Computational notebook: a nanobody against 50S ribosomal protein L7Ae

Target, 50S ribosomal protein L7Ae from Candidatus Lokiarchaeota (possibly one domain of it): MSYVDYDVPDALKNKVLDFVKNTVKKNGRIKKGMNECTKSIERSKAKLVVIASDISPAEIVMHLPPIAQEKKIPYVFVNTKAELGKAAEIHTPCSALAILEFDKSIEADFKEILKQTSNLRK
Starting nanobody, the first baseline, with residues counted straight along the chain: DVQLVESGGGLVQPGGSLRLSCAASESISKFLLMAWYRQGPGEQRELVAVISRLGFARYADSVKGRFTISRDNAKNMVYLLMSNLRPEDTAVYYCNRINSGPWGQGTQVTVSS

Modelled complex:
């Protein structure tokens, strides 16, 4: 897909999906969908942006990487909008989401995700 | 509403190049994203390229490697440098902010042998 600008190992994709799930489970704050994700980036509220790799047309999410880069907000890709929706505990596909707040108990997992994405996204 | 005036279109042969310009009626430095769109005959308008305020750009697959978007915030200009043009690139080209209207009149690009 044209908007997927780096390869994410499967192990990291699984960590990201687990982090999304645990954020919801521990009463964190996630904004779901392209419009809310965009607003969260523009307002510098997002700590991590998660984007599905199977979005068609690509134009729906094509703008997310450049605005995240500008705001110095990390972004990462997972395989499908179906699995991202499931991780976010919704029964509909989710093209993109932003993680805004999460419980301190999972901060180490967040930092590991940032470390691995930083190494891939140089 | 910001007014946008596209220019620089024309008739070119396959493999040719054109540089499109977009003049904005107000400062574009406040807009996080500027974009070029195109609409071919009988087609829906499609996003071609986007660029952030600081210059981070992304392209549709159909134009990647051939087109370059740029912006000059000081001059309130957005540009699209098109190279290695193909008949499929024939369209009216528009600049705008993402998810915004109104649209300008656009500039026609025709690629024909």
């Amino acid at each position: 897909m044209s908007y997927v600008d780096y390869d994410v190992p499967d192990a990291l994709k699984n960590k990201v999906l687990d982090f999304v799930k645990n954020t919801v489970k521990k009463n964190g704050r996630i904004k779901k969908g392209m419009n809310e994700c965009t607003k969260s980036i523009e307002r510098s509220k997002a700590k991590l942006v998660v984007i599905a790799s199977d979005i068609s047309p690509a134009e729906i999410v094509m703008h997310l990487p450049p605005i995240a880069q500008e705001k110095k907000i990390p972004y990462v890709f997972v395989n499908t909008k179906a699995e991202l929706g499931k991780a976010a505990e919704i029964h509909t596909p989710c093209s993109a989401l932003a993680i805004l707040e999460f419980d301190k108990s999972i901060e180490a997992d967040f930092k590991e995700i940032l470390k691995q994405t930083s190494n891939l996204r140089k | 509403d910001v007014q946008l005036v596209e220019s620089g279109g024309g008739l070119v042969q396959p493999g040719g190049s054109l540089r499109l310009s977009c003049a904005a009626s107000e400062s574009i430095s406040k807009f996080l994203l500027m974009a070029w769109y195109r609409q071919g005959p009988g087609e829906q308008r499609e996003l071609v390229a986007v660029i952030s305020r600081l210059g981070f750009a992304r392209y549709a697959d159909s134009v990647k490697g051939r087109f370059t978007i740029s912006r000059d915030n000081a001059k309130n200009m957005v540009y699209l440098l098109m190279s290695n043009l193909r008949p499929e690139d024939t369209a009216v080209y528009y600049c705008n902010r993402i998810n915004s209207g109104p649209w300008g009149q656009g500039t026609q690009v025709t690629v024909s042998s």

Every structure and every outcome below was computed; no laboratory measurement of binding stands behind any of them.

Step 1. The first step combined four mutations: L33E in CDR1, and R53K, R58S and Y59N in CDR2. This variant vs. the baseline: predicted far weaker. In the starting design, L33 lay against target H63 and I67, R53 paired with target E70 through charge and a backbone hydrogen bond, and R58 reached target D5, P66, Q69 and Y75. Y59 made only slight contact. The model found no dependable placement for the variant. A charged glutamate probably suited the greasy contact with I67 poorly, but the four changes could not be separated. The baseline stayed as it was.

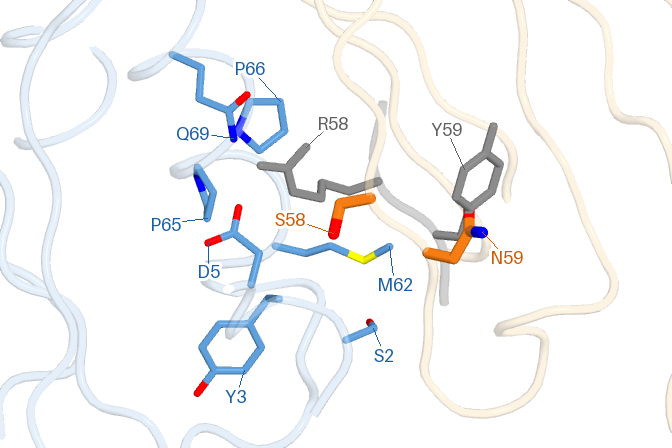
R58S and Y59N on the binder, old side chains in gray and new ones in orange, with target residues including D5, M62, P66 and Q69 in blue. Dashes in these pictures mark polar contacts in a single prediction; the description keeps to bonds found in a majority of the models.

Step 2. Two CDR2 mutations came next, S52W and R58M. Here is what the pair was predicted to do to this binder: lower its affinity by a large margin. S52 had been a small residue resting on target P66 and E70, with a hydrogen bond to E70. R58 had held its salt bridge to target D5 and its hydrogen bonds to Q69 and Y75. No trustworthy pose emerged for the new pair. Tryptophan may simply have been too bulky where serine had sat, though R58M could have shared the blame. The baseline was kept.

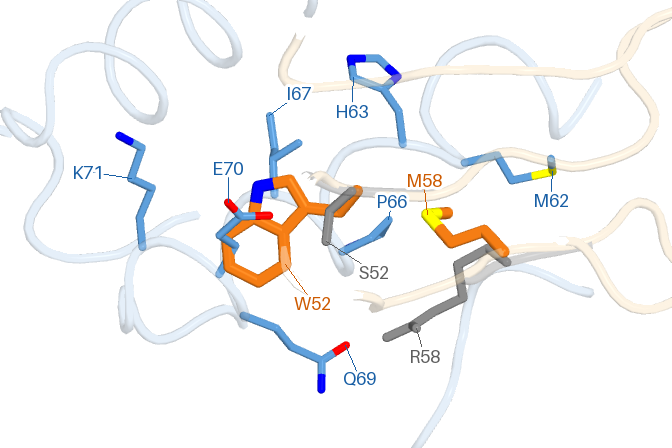
S52W and R58M, with the variant laid onto the earlier design's pose, near target M62, P66, Q69 and E70.

Step 3. A single CDR1 mutation followed: L32V. The grip of the L32V variant on the target was predicted to loosen greatly. L32 had nestled against target E42, I67 and E70, and with valine the model could not place the binder reliably. Both side chains are nonpolar, so polarity was not the issue; valine is shorter, and the lost reach may have mattered. The baseline did not change.

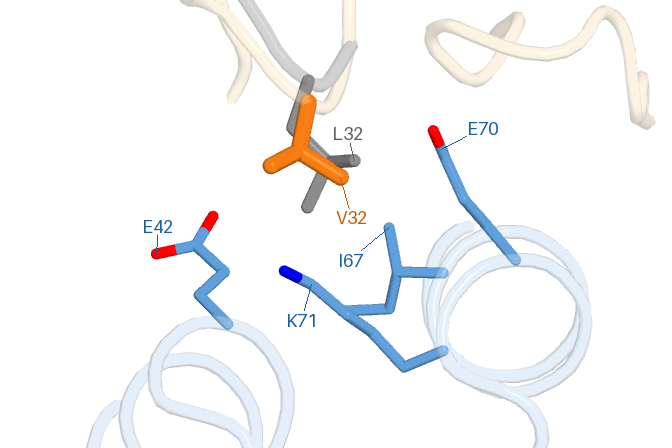
L32V beside target E42, I67, E70 and K71.

Step 4. This step paired S52Y with Y59V, both in CDR2. The double variant vs. the baseline: far weaker, by prediction. S52 still had its contacts with target P66 and E70 to lose, while Y59 only brushed target S2 and M62. The variant gave no clear binding arrangement. As with tryptophan earlier, a large aromatic ring at 52 may have crowded the site, but Y59V was not tested apart from it. The baseline stood.

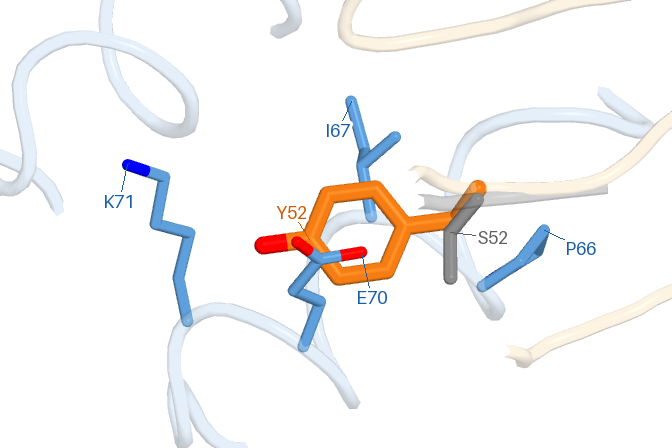
S52Y, with the variant laid onto the earlier design's pose, near target P66, I67, E70 and K71.

Step 5. R58A was tried alone. Here is what it was predicted to do to this binder: raise its affinity. The arginine's salt bridge to target D5 and its hydrogen bonds to Q69 and Y75 disappeared. In their place, A58 rested on target M62 and P66, and the backbone of the binder's L47 gained a hydrogen bond to target E59. A small nonpolar side chain probably suited the M62 and P66 surface better than a long charged one. R58A was carried forward into the new baseline.

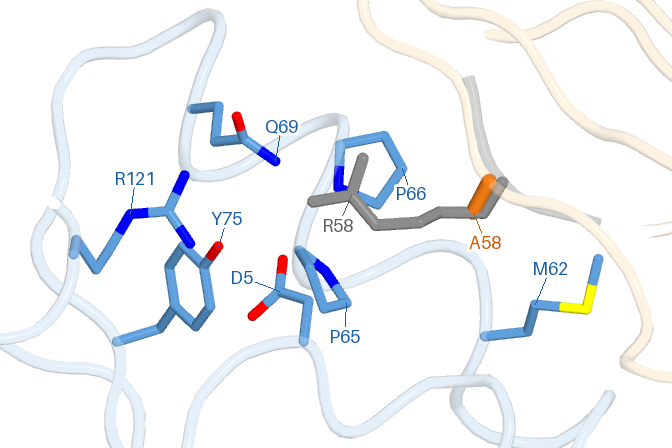
R58A near target D5, M62, P66, Q69 and Y75.

Step 6. On that baseline, S52A was tested by itself. The S52A variant's grip on the target was predicted to loosen greatly. S52 had touched target E70 and hydrogen-bonded to it; the alanine variant had no pose the model could stand behind. Alanine's side chain cannot form that hydrogen bond, which may have counted here, although so small a change hardly accounts for so large a drop. S52 was retained.

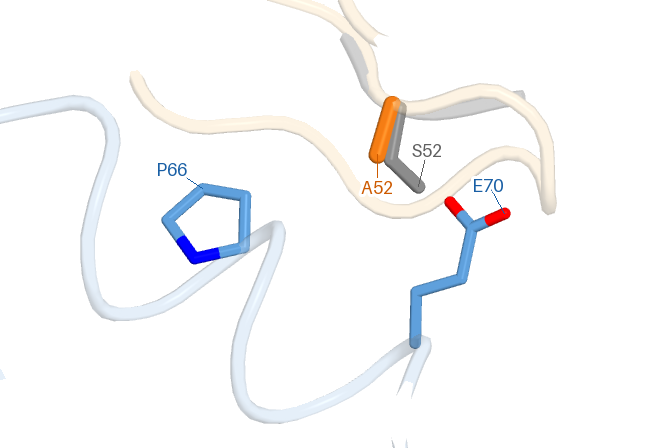
S52A, with the variant laid onto the earlier design's pose, near target P66 and E70.

Step 7. S52A returned, now together with L54R and F56Y in CDR2 and I98L in CDR3. The combination vs. the baseline: predicted stronger. A52 sat on target P66 and E70. R54 kept its predecessor's backbone hydrogen bond to E70 and added a salt bridge and a side-chain hydrogen bond to that residue's backbone, despite lying near the like-charged target K72. Y56 held F56's contacts with P66, Q69 and E70, and L98 reached H63, which I98 had not. L47's hydrogen bond to E59 was lost. The new charge pairing with E70 probably helped, but no mutation earned sole credit. All four joined the baseline.

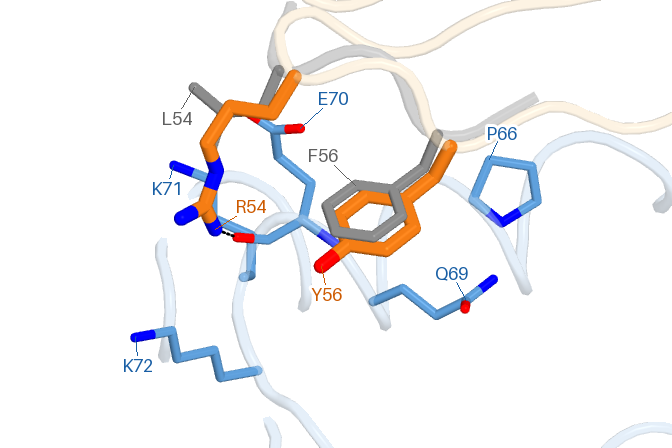
L54R and F56Y near target P66, Q69, E70, K71 and K72.

Step 8. L33D changed one residue in CDR1. Here is what it was predicted to do to this binder: lower its affinity sharply. L33 had filled a place against target H63 and I67. With aspartate there, the calculation produced no convincing complex. A short, negatively charged side chain is a poor partner for nonpolar I67, a likely reason for the result. L33 stayed in the baseline.

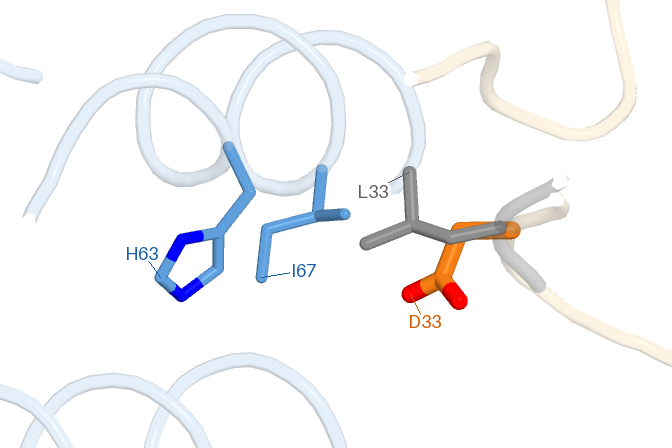
L33D near target H63 and I67.

Step 9. Four neighboring CDR2 mutations were made at once: R54N, Y56W, A57G and A58G. The variant's grip on the target was predicted to loosen greatly, and the binder shifted its position. N54 kept only a faint touch on target E70, without the salt bridge. W56 moved onto M62, H63 and P66, leaving Q69 and E70. G57 lost its slight contact with P66, and G58 barely met M62. The binder's L47 and V50 also came away from M62. Loss of the charge pairing with E70 was one likely contributor among several. None of the four was kept.

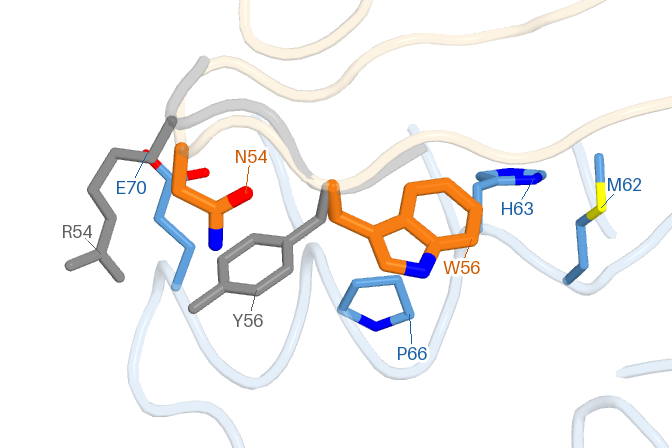
R54N and Y56W, with the old binder laid onto the new pose, near target M62, H63, P66 and E70.

Step 10. Y56G removed a whole side chain from CDR2. Y56G vs. the baseline: weaker, according to the prediction, though not drastically so. Y56 had covered target P66, Q69 and E70; G56 only grazed P66. Nearby, A52 lost its contact with E70, and R54 lost both its salt bridge to E70 and its side-chain hydrogen bond to that residue's backbone. The missing aromatic bulk probably cost contact directly, and the neighbors' hold on E70 went with it. Y56 remained.

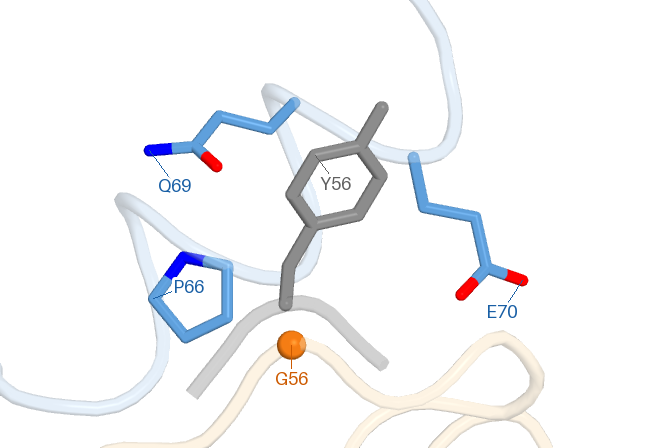
Y56G near target P66, Q69 and E70.

Step 11. L33I exchanged one nonpolar CDR1 residue for another of the same size. Here is what it was predicted to do to this binder: leave its affinity about the same. L33 had touched target H63 and I67; I33 kept I67 but gave up H63. The preserved nonpolar character probably explains why so little changed. With no gain to bank, the baseline kept leucine.

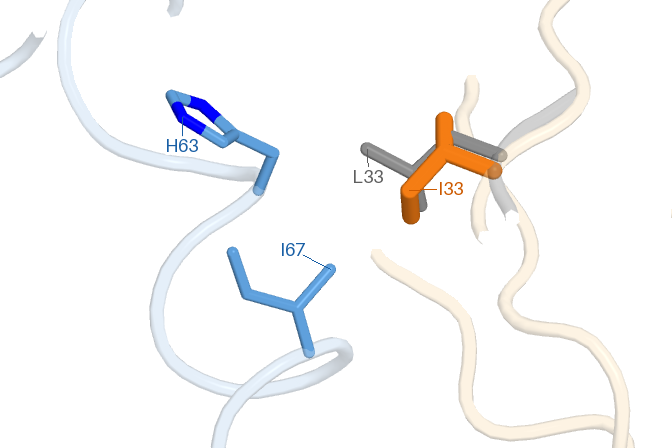
L33I near target H63 and I67.

Step 12. R54Y was tested alone in CDR2. The R54Y variant's predicted grip on the target loosened greatly. R54 had held target E70 by a salt bridge, by hydrogen bonds and by direct packing, while sitting near K72. For tyrosine the model offered no pose worth trusting. Tyrosine carries no positive charge to pair with E70, a plausible reason for the drop. R54 stayed.

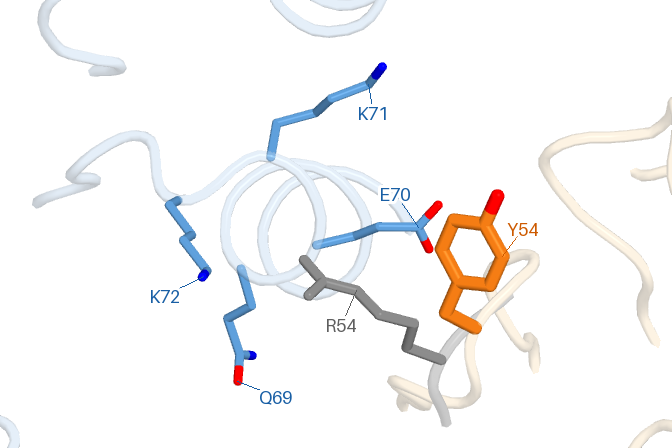
R54Y near target Q69, E70, K71 and K72.

Step 13. This step joined L32A in CDR1 with V50K, Y56I and Y59F in CDR2. The four-way variant vs. the baseline: predicted far weaker. L32 had lain on target E42, I67 and E70, V50 on M62 and H63, and Y56 on P66, Q69 and E70; Y59 had made little contact. The new set yielded no settled complex. A charged lysine was probably a poor match for nonpolar M62, but the step could not single it out. The baseline was unchanged.

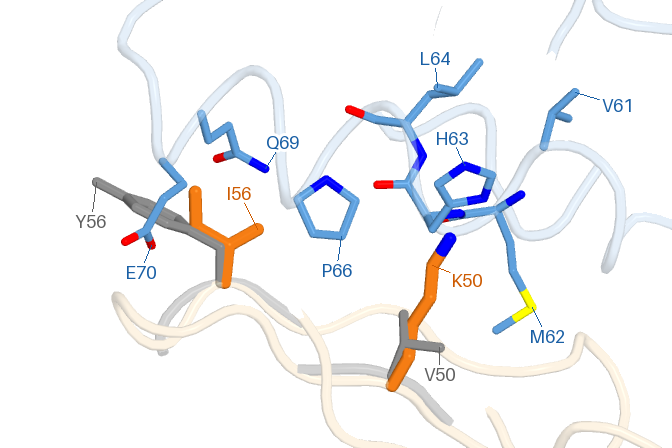
V50K and Y56I, with the variant laid onto the earlier design's pose, near target M62, H63, P66, Q69 and E70.

Step 14. L32F, Y56D, Y59H and L98I were made together, across all three CDRs. Here is what the set was predicted to do to this binder: lower its affinity by a large margin. It put at risk L32's contacts with target E42, I67 and E70, Y56's with P66, Q69 and E70, and L98's with H63. The binding mode could not be resolved. D56 would have brought a negative charge toward E70, likely an unfavorable match, yet any of the others might have contributed. None was adopted.

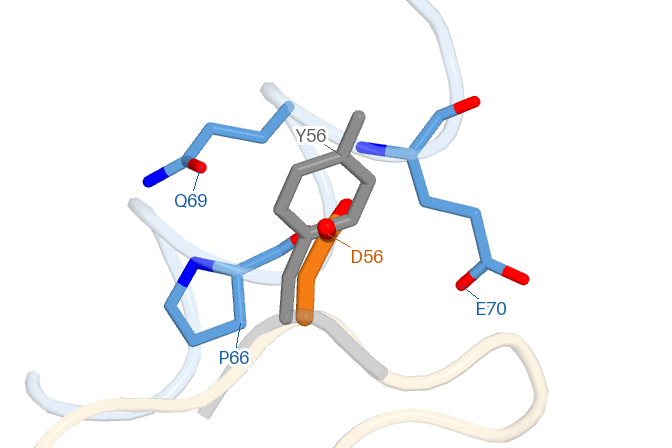
Y56D near target P66, Q69 and E70.

Step 15. Another foursome followed: L32I, A52S, R54L and S100G, the last in CDR3. The variant's grip on the target was predicted to loosen greatly. R54L gave up the charge that had paired with target E70, a possible cause. Even so, S52 and L54 had sat together in an earlier baseline, so the known contacts do not fully explain the result. L32I altered the residue against E42, I67 and E70, while S100 had no steady target contact to lose. No reliable pose appeared, and the baseline held.

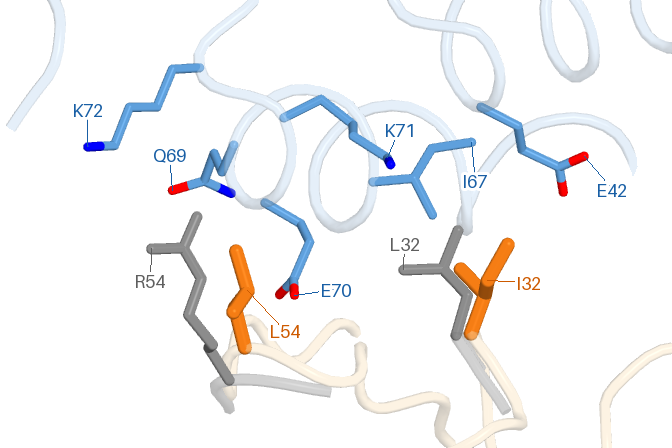
L32I and R54L, with the variant laid onto the earlier design's pose, near target E42, I67, E70 and K72.

Step 16. L33N in CDR1 was paired with Y56E in CDR2. The double variant vs. the baseline: far weaker, as predicted by the model. L33 had met target H63 and I67, and Y56 had covered P66, Q69 and E70. The variant was left without a credible placement. Glutamate at 56 would have put like charge near E70, a probable drawback, though polar N33 may have hurt as well. Both original residues stayed.

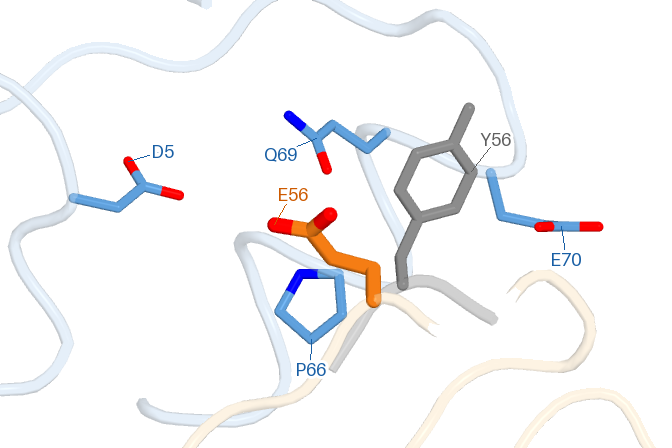
Y56E near target D5, P66, Q69 and E70.

Step 17. The last step changed CDR3 alone, with L98F and S100G. Here is what the pair was predicted to do to this binder: raise its affinity. F98 kept L98's contact with target H63, and G100, like S100, made no steady contact. Elsewhere, the binder's K64 came to rest on target S2. The larger aromatic surface beside H63 may have helped, but the two mutations were never separated. Both entered the baseline.

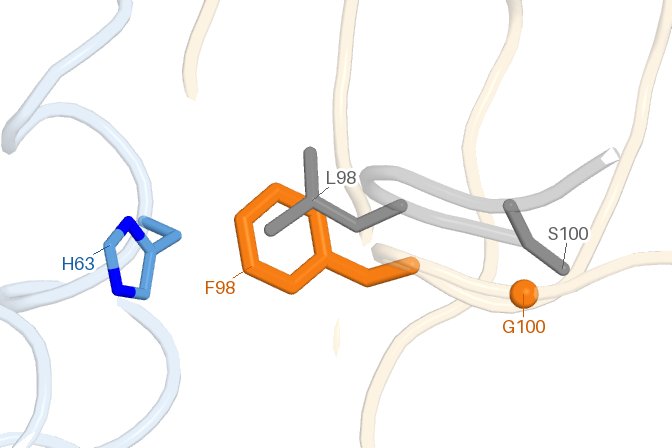
L98F and S100G near target H63.

The step 17 variant was the best design overall, predicted to bind far more strongly than the starting nanobody. It carried S52A, L54R, F56Y, R58A, L98F (isoleucine at the start) and S100G.

Final design: DVQLVESGGGLVQPGGSLRLSCAASESISKFLLMAWYRQGPGEQRELVAVIARRGYAAYADSVKGRFTISRDNAKNMVYLLMSNLRPEDTAVYYCNRFNGGPWGQGTQVTVSS

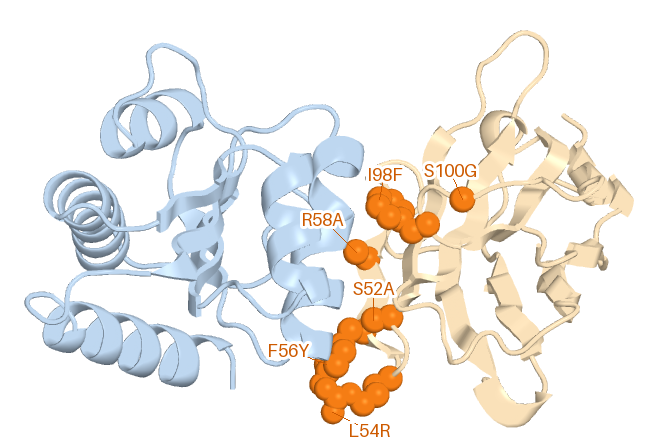
The whole final complex, with the target in pale blue, the binder in pale orange, and the side chains that differ from the start as orange spheres.

What this target wants from a binder, as far as the predictions go, is a nonpolar surface beside a well-placed positive charge. At 32, they favor leucine against I67, E70 and K71; valine alone was costly, and the other replacements failed only in company. At 33, a nonpolar residue suits H63 and I67: leucine and isoleucine ranked alike, while aspartate alone did badly.

E70 is the main polar anchor. Arginine at 54 is favored in the final setting, where tyrosine alone was much worse, and the backbone of R53 also bonds to E70. Position 52 seems to want a small residue, but its neighbors matter: alanine failed alone and succeeded alongside L54R, F56Y and I98L. At 56, an aromatic side chain over P66, Q69 and E70 is favored. Tyrosine served well, glycine was worse, and acids appeared only in failed combinations; tryptophan's failure, also in a combination, warns that not every aromatic will do.

Small, nonpolar alanine is favored at 58 against M62 and P66, even at the price of a salt bridge. V50 and L47 add nonpolar contact with M62, and D61 and K64 hold S2 at the edge. Phenylalanine at 98 looks promising beside H63, with its share of the credit unresolved. The predictions advise against acids facing I67, against shortening L32, and against giving up the charge at 54 in this setting.